The target is a phasin domain-containing protein from Actibacterium.

Target sequence: MSTKTPLSIFPAGDTEGFSALSTFGTSIMENMGRYGTEVVEFMSLRLQEDFKTQHELMQCRDMSKLAEIQSRYLKTAMDQYSAETGKLMKMGTEIFGDAFKNAKS

Starting minibinder: SEKMKIIIILLMLANVIPDIVFFKKKGVSEKIIKKFYSKAFKFLKKLAKELKDDKEAKKKILKIIDKVSKVSDKDLKEAFKEVKKLLKKYLN

Structure prediction before any mutation:
Amino acid sequence: MSTKTPLSIFPAGDTEGFSALSTFGTSIMENMGRYGTEVVEFMSLRLQEDFKTQHELMQCRDMSKLAEIQSRYLKTAMDQYSAETGKLMKMGTEIFGDAFKNAKS
Amino acid sequence: SEKMKIIIILLMLANVIPDIVFFKKKGVSEKIIKKFYSKAFKFLKKLAKELKDDKEAKKKILKIIDKVSKVSDKDLKEAFKEVKKLLKKYLN
């Protein structure tokens, strides 16, 4: 009772049907994992931008320079949000396509 | 100057809050967001505690940081509203 039985020990009955279902489930889990990974990576990127700007602001002695730093930050943030939103939307539309294709092959 | 420092802290808060709101909208849990931003919250709190001249601004900013660190929709909305109000005051 202390050991887990590997799949290869089970009788090899309907391997083609089992393989297709397993591949379909694996593809969905992998694509959902890709979504989570992308969001975490984007969080790290945004946090890096926040810290970088924080450092620049702390060194600033001049209101006009402060406005320049903040304007650059906002432009970068808006561009990155737009790109990330498009990337996540593309991933969403690919999840079913990849899962279905992988299950058929 | 301390006025400049107050403005910088408020700008840092104004930059962090939209990032947090974005991640909540994309399905990231409050627990994960709190973990990722814990160092940022600690740093902002340290900066606010160094304020010495404007005790009222210090108190308000520390309260804003506490609200943001809770990462709830209500607290984030209230915190952002207060940040905008204070920025308008100090940039006039």
């Amino acid at each position: 009772m202390s050991t887990k039985t590997p799949l290869s020990i089970f009788p090899a009955g309907d391997t083609e049907g089992f393989s297709a279902l397993s591949t379909f489930g694996t593809s969905i889990m992998e694509n959902m994992g890709r979504y989570g990974t992308e969001v975490v990576e984007f969080m790290s990127l945004r946090l890096q931008e926040d810290f970088k700007t924080q450092h620049e602001l702390m060194q600033c002695r001049d209101m006009s320079k402060l406005a320049e730093i903040q304007s650059r930050y906002l432009k970068t943030a808006m561009d990155q949000y737009s790109a990330e939103t498009g990337k996540l939307m593309k991933m969403g539309t690919e999840i079913f396509g990849d899962a279905f294709k992988n299950a058929k092959s | 100057s301390e006025k400049m420092k107050i403005i910088i802290i408020l700008l840092m808060l104004a930059n962090v809050i939209p990032d947090i709101v974005f991640f909540k909208k994309k399905g990231v849990s409050e627990k994960i967001i709190k973990k990722f931003y814990s160092k940022a919250f600690k740093f902002l709190k340290k900066l606010a505690k160094e304020l010495k001249d404007d005790k009222e601004a210090k108190k308000k900013i520390l309260k804003i940081i506490d609200k943001v660190s809770k990462v709830s929709d209500k607290d984030l909305k209230e915190a952002f509203k207060e940040v905008k109000k204070l920025l308008k005051k100090y940039l006039n």

All structures and outcomes here are computed rather than measured, so every statement about binding is a prediction drawn from a modeled interface.

The first variant makes Ile7→Ser, Asn15→Phe and Val16→Arg in the binder's first helix. Ile7 rests on target Met63, Asn15 hydrogen-bonds to target Gln70 and Tyr73, and Val16 grazes target Asp50. It ranks far lower than the start, with no reliable placement on the target. Losing both a hydrophobic contact and a polar anchor may be responsible.

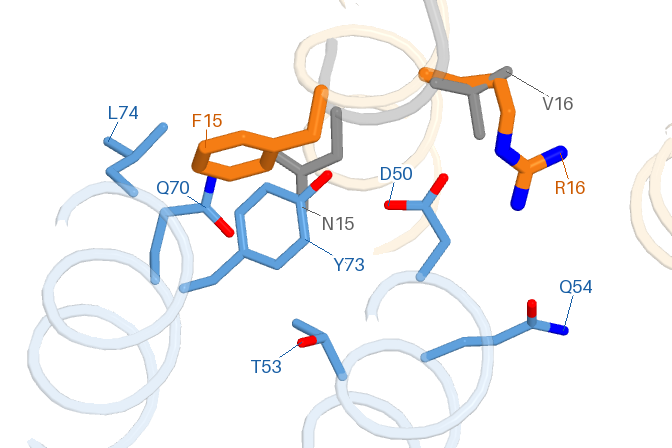
Asn15→Phe and Val16→Arg on the earlier pose near target Asp50, Gln70 and Tyr73, with old side chains gray, new ones orange and target residues blue. These views use one predicted model apiece and draw its polar contacts as dashes; the discussion ignores those that don't recur across predictions.

Again from the start come Ile7→Val, Asp19→Asn and, in the second helix, Phe36→Ile. Ile7 touches target Met63, Asp19 forms a salt bridge with target Arg46, and Phe36 covers target Val40 and Met43. This is a poorer predicted binder. Val7 keeps its contact, Asn19 hydrogen-bonds to target Arg46, Asp50 and Tyr81, and Ile36 moves to target Leu47. Neutral hydrogen bonds may not repay the lost charge pair, though binder Leu11 also leaves target Leu66.

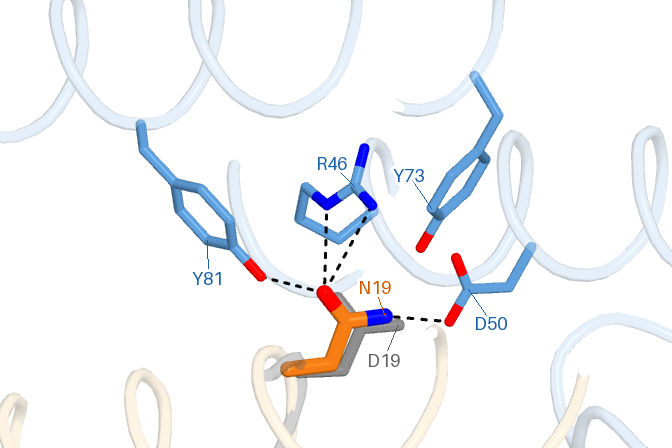
Asp19→Asn among target Arg46, Asp50 and Tyr81, with the old binder overlaid on the new pose.

The next variant combines Lys25→Gly, Val28→Thr, Phe36→Met and Ala40→His. Lys25 has no steady partner, loop residue Val28 shares target Met43 with Phe36, and Ala40 scarcely reaches target Phe51. It ranks higher and becomes the running best. Thr28 retains target Met43, Met36 lies against target Met43 and Leu47, and His40 meets target Phe51 while hydrogen-bonding to target Gln54. A polar ring plausibly suits that mixed patch, although its contribution is not isolated.

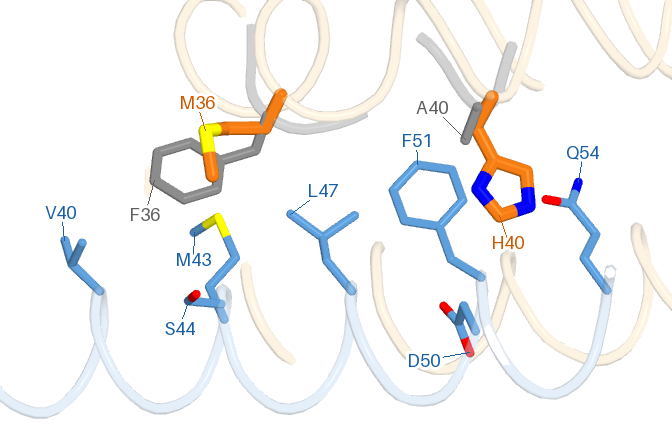
Phe36→Met and Ala40→His beside target Met43, Leu47, Phe51 and Gln54.

On this background, Val16→Lys, Asp19→Lys and His40→Tyr alter the residues facing target Asp50, Arg46 and the Phe51/Gln54 patch, respectively. The variant ranks far lower, and its pose is uncertain. Lys19 would put a positive charge beside target Arg46, probably turning attraction into repulsion.

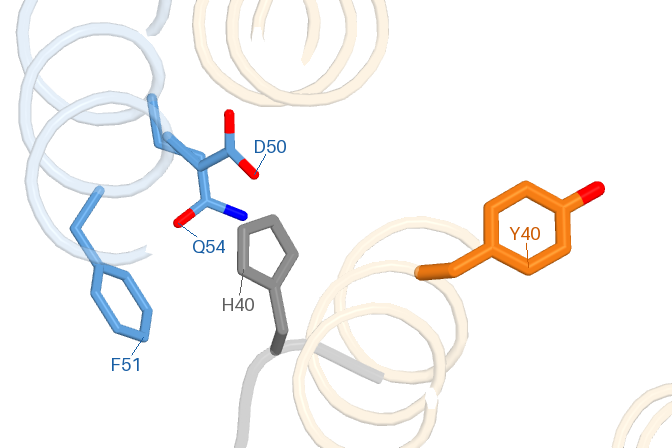
His40→Tyr on the earlier pose, near target Asp50, Phe51 and Gln54.

Asn15→Phe, Asp19→Met and Phe23→Leu follow. Asn15 and Asp19 make polar contacts with target Gln70 and Arg46, while Phe23 lies across target Phe42, Met43 and Arg46. The result is a much poorer predicted binder with no dependable pose. Hydrophobic side chains at 15 and 19 would likely cover polar target groups without satisfying them.

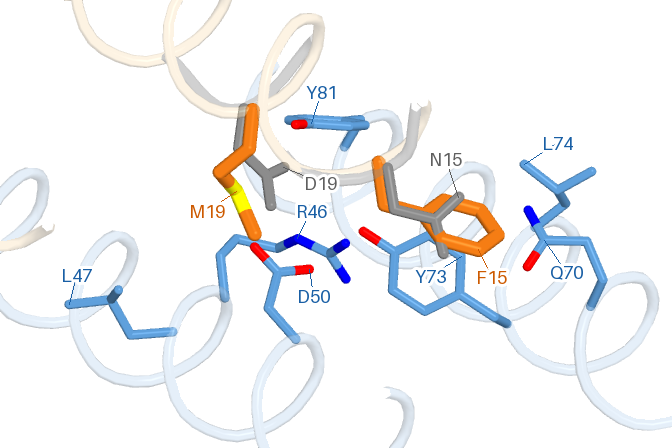
Asn15→Phe and Asp19→Met on the earlier pose, near target Arg46, Gln70, Tyr73 and Tyr81.

Another variant carries Ile8→Met, Phe22→Leu, Tyr37→Trp and Leu44→Tyr. Ile8 sits against target Leu57 and Leu66, Phe22 against target Phe42 and Tyr81, and Tyr37 against target Leu47; Leu44 has no regular contact. It ranks far lower. Trp37 keeps its partner, but Met8 loses target Leu66, as do binder Ile7 and Leu11, and Leu22 loses target Phe42. Tyr44 merely takes over the hydrogen bond to target Gln54 from binder His40, so thinner hydrophobic packing seems the likely cost.

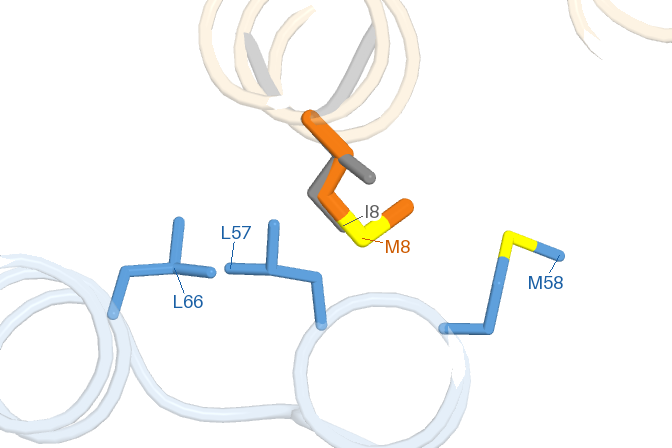
Ile8→Met near target Leu57, Met58 and Leu66, with the old binder overlaid on the new pose.

Asp19→Tyr, Phe23→Leu, His40→Ala and Phe43→Asp span both contact helices. Asp19 and Phe23 meet target Arg46, His40 bonds to target Gln54, and Phe43 leans on target Gln54 and Met58. Predicted binding is much poorer, and the complex cannot be modeled with confidence. Giving up the salt bridge along with several ring contacts probably removes too much support.

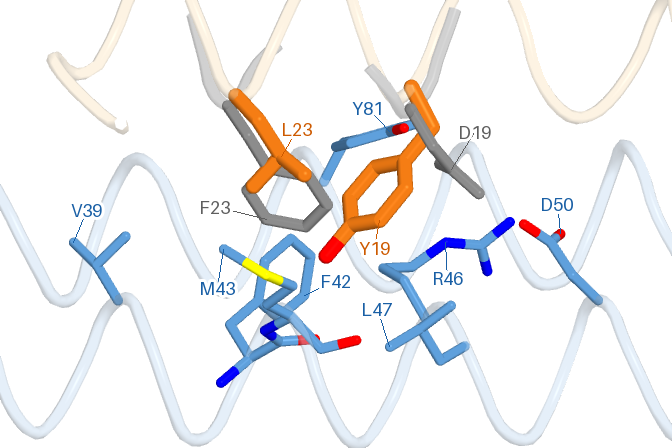
Asp19→Tyr and Phe23→Leu on the earlier pose, near target Phe42, Met43, Arg46 and Tyr81.

Next are Leu13→Ile, Pro18→Gly and Phe43→Asn. Leu13 makes no lasting target contact, Pro18 brushes target Tyr81, and Phe43 covers target Gln54 and Met58. This better predicted binder becomes the running best. Ile13 stays out of the interface, the Gly18 backbone hydrogen-bonds to target Tyr81, and Asn43 bonds to target Gln54. Binder Phe23 and Lys26 gain target Val39 and Thr85, respectively, while some contacts earlier in the helix lapse. Removing proline may let that helix settle differently, but the substitutions are not tested separately.

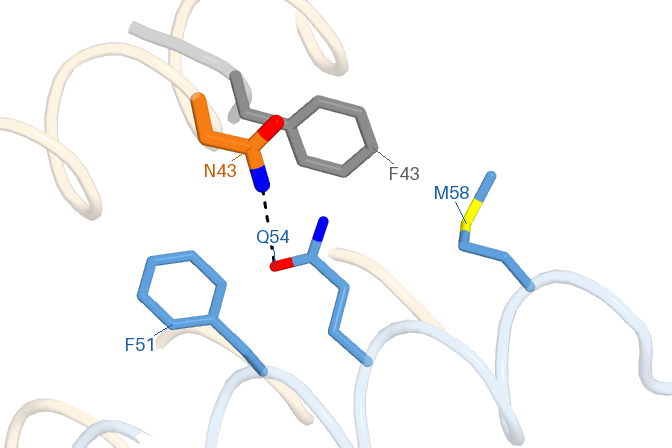
Phe43→Asn beside target Phe51, Gln54 and Met58.

Met4→Leu, Phe23→Tyr, Lys39→Arg and Leu91→Glu are then tried together. Met4 lies along target loop residues Arg61, Asp62 and Met63, and Phe23 contacts target Val39, Phe42, Met43 and Arg46. Lys39 has no steady partner, and Leu91, in the fourth helix, skims target Met63. The variant ranks far lower. Leu4 leaves the loop for target Leu66 and Ala67, Tyr23 loses target Val39 and Arg46, and binder Gly18 loses its hydrogen bond. Arg39 gains target Phe51, apparently too little to offset a poorer fit at both ends of the first helix.

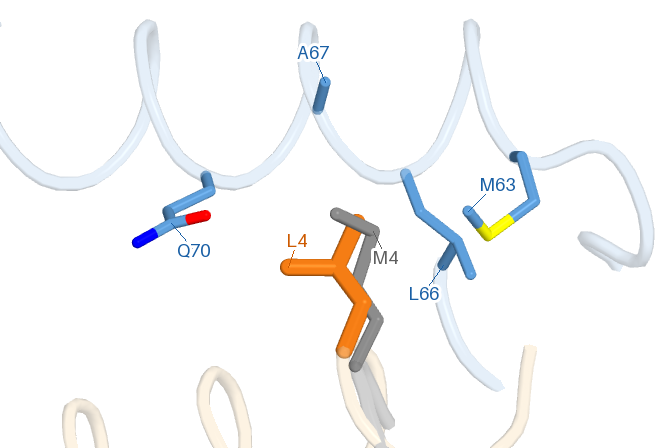
Met4→Leu near target Met63, Leu66 and Ala67, with the old binder overlaid on the new pose.

With Met4→Glu, Ile7→Leu and Phe22→Leu, the first two positions start on target Met63 and the third on target Phe42, Tyr81 and Glu84. A much poorer predicted binder results, without a trustworthy pose. Glutamate may be unwelcome near target Asp62, and leucine offers the target's aromatic patch less surface than phenylalanine.

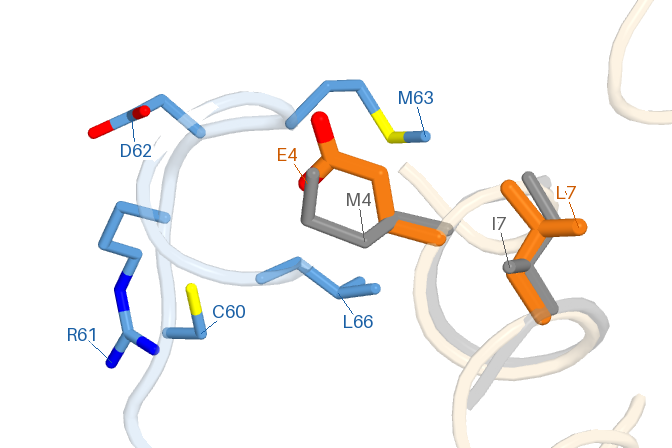
Met4→Glu and Ile7→Leu on the earlier pose, near target Arg61, Asp62, Met63 and Leu66.

The following variant has Lys26→Ala, Ile32→Phe and Leu44→Phe. Lys26 contacts target Thr85 and Leu88, Ile32 only grazes target Met43, and Leu44 lacks a partner. It ranks higher and is carried forward as the running best. The Ala26 backbone hydrogen-bonds to target Tyr35, Phe32 settles onto target Val40 and Met43, and Phe44 just reaches target Gln54. Binder Lys39 and Leu47 pick up target Phe51 and Met58, and binder His40 replaces Asn43 in bonding to target Gln54. Fuller hydrophobic coverage by the second helix is a reasonable explanation.

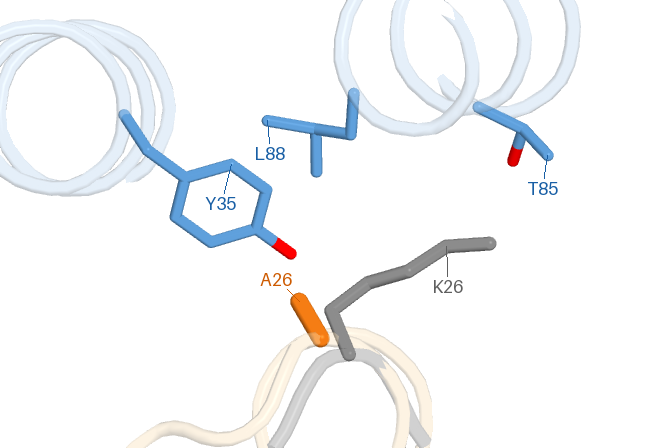
Lys26→Ala beside target Tyr35, Thr85 and Leu88.

His40→Asn, Phe44→Ile and Lys60→Glu come next. His40 engages target Phe51 and Gln54, Phe44 brushes that glutamine, and Lys60, in the third helix, is outside the interface. The ranking is essentially unchanged, so the running best stays. Asn40 reproduces the histidine's contacts and the other two remain peripheral, suggesting that position 40 can do without a ring if it keeps a suitable polar group.

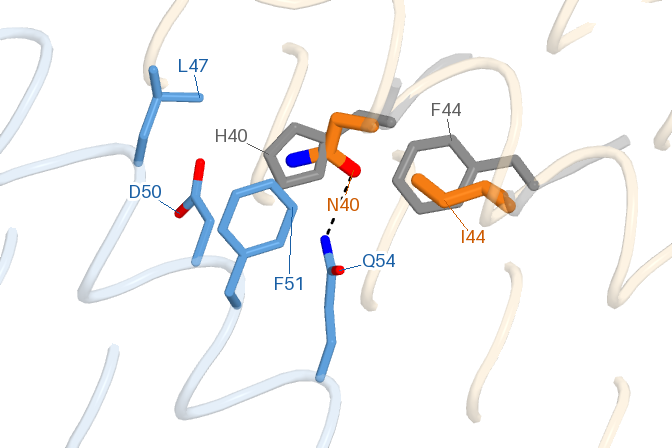
His40→Asn and Phe44→Ile near target Phe51 and Gln54.

A related variant joins Lys60→Glu to Asn15→Arg and His40→Ala, replacing the side chains that hydrogen-bond to target Gln70 and Gln54. It ranks far lower. Ala40 manages a backbone bond to target Gln54, but Arg15 loses target Gln70 and approaches target Arg46. The binder shifts, shedding contacts with target Asp62, Met63 and Leu66, perhaps because of arginine's length and charge.

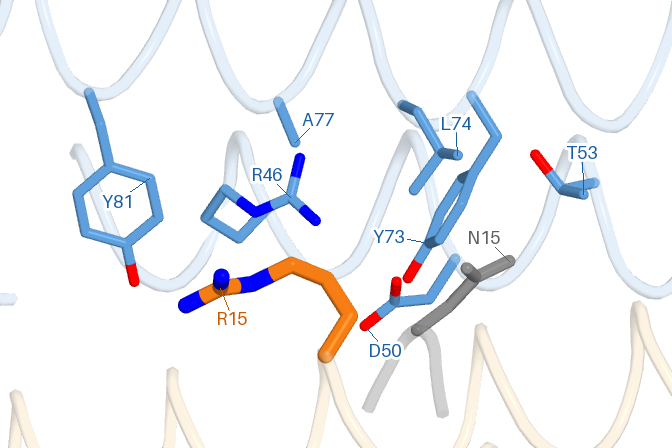
Asn15→Arg among target Arg46, Asp50 and Tyr73.

Met4→Val, Ile8→Lys and Asn15→Glu change the partners of the target's loop, its Leu57/Leu66 patch and its Gln70, respectively. This too is a much poorer predicted binder. Val4 retains only target Met63, and Glu15 loses the hydrogen bond while sitting near target Asp50. Lys8 finds backbone hydrogen bonds at target Leu57, Met58 and Cys60, but charge repulsion and reduced packing probably outweigh them.

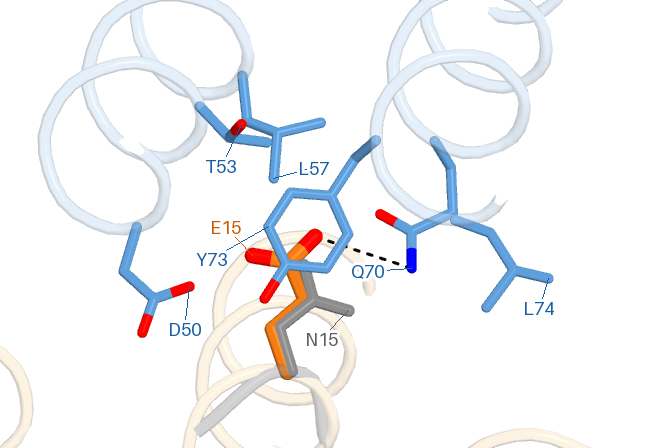
Asn15→Glu among target Asp50, Gln70 and Tyr73.

Another combination is Asn15→Tyr, Val16→Asn, Phe22→Tyr and Phe23→Trp. Asn15 bonds to target Gln70, Val16 skims target Asp50 and Gln54, and both phenylalanines rest on target Phe42. It falls far lower in rank and yields no credible pose. No contacts are available to explain this, though the larger rings might crowd the interface.

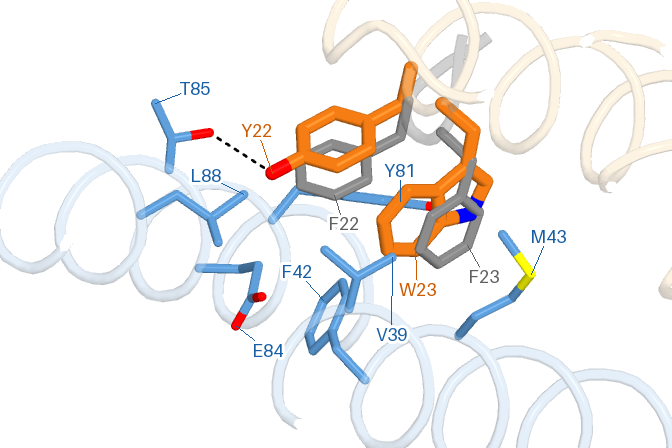
Phe22→Tyr and Phe23→Trp on the earlier pose, near target Val39, Phe42, Met43 and Tyr81.

Met4→Leu, Ile8→Phe, Phe23→Ile and Tyr37→Phe mainly change shape. Met4 touches the target's loop, Ile8 target Leu57 and Leu66, Phe23 the patch around target Phe42, and Tyr37 target Met43 and Leu47. The variant ranks far lower. In a shifted pose, Phe8 reaches target Thr53, Ile69, Gln70 and Tyr73, but Leu4 leaves the loop, Ile23 keeps only target Met43, and Phe37 only target Leu47. Hydrophobicity alone seems insufficient without matching shape.

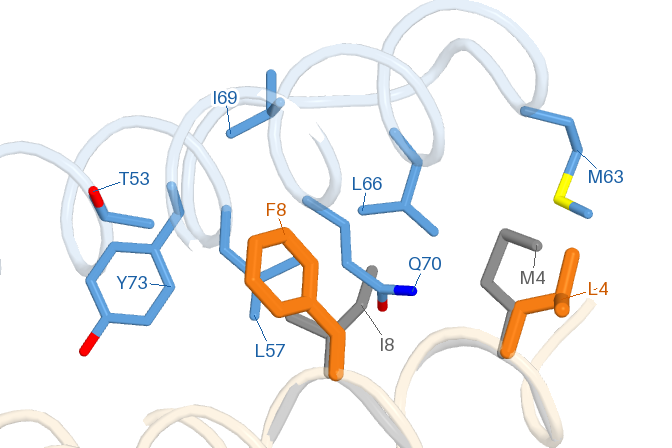
Ile8→Phe and Met4→Leu near target Leu57, Met63, Leu66 and Tyr73, with the old binder overlaid on the new pose.

The best design overall carries Leu13→Ile, Pro18→Gly, Lys25→Gly, Lys26→Ala, Val28→Thr, Ile32→Phe, Phe36→Met, Ala40→His, Phe43→Asn and Leu44→Phe. It ranks far higher than the start and has a confidently predicted interface.

Its sequence: SEKMKIIIILLMIANVIGDIVFFKGAGTSEKFIKKMYSKHFKNFKKLAKELKDDKEAKKKILKIIDKVSKVSDKDLKEAFKEVKKLLKKYLN

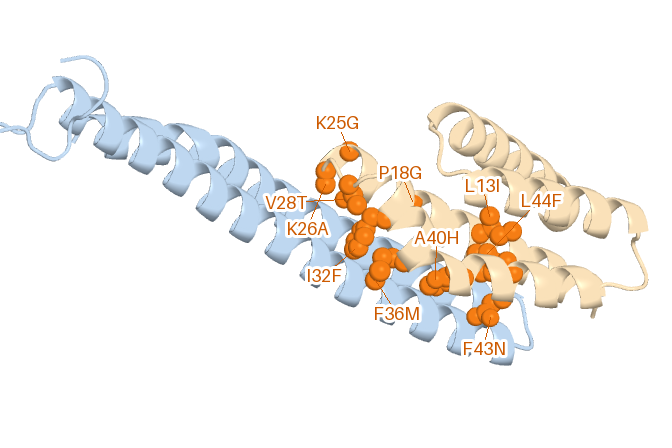
The final complex, with the target pale blue, the binder pale orange and side chains that differ from the start as orange spheres.

The predictions favor a first helix with closely fitted hydrophobic ends and a polar middle. At one end, binder Met4, Ile7, Ile8, Leu11 and Met12 cover target Leu57, Met58, Met63 and Leu66. At the other, binder Phe22 and Phe23 cover the patch around target Phe42. Between them, the favored residues are a small, neutral Asn15 for target Gln70, an acidic Asp19 for target Arg46 and Tyr81, and Gly18, whose backbone also bonds to that tyrosine. On the second helix, the models prefer Phe32, Met36 and Tyr37 over target Val40, Met43 and Leu47, with histidine or asparagine at 40 for target Phe51 and Gln54.

Because substitutions always come in groups, each preference is an inference. With that caution, the predictions argue against bulk or charge at binder position 15, losing the acid at 19, reshaping positions 4, 8, 22 or 23, and changes that pull binder Leu11 away from target Leu66.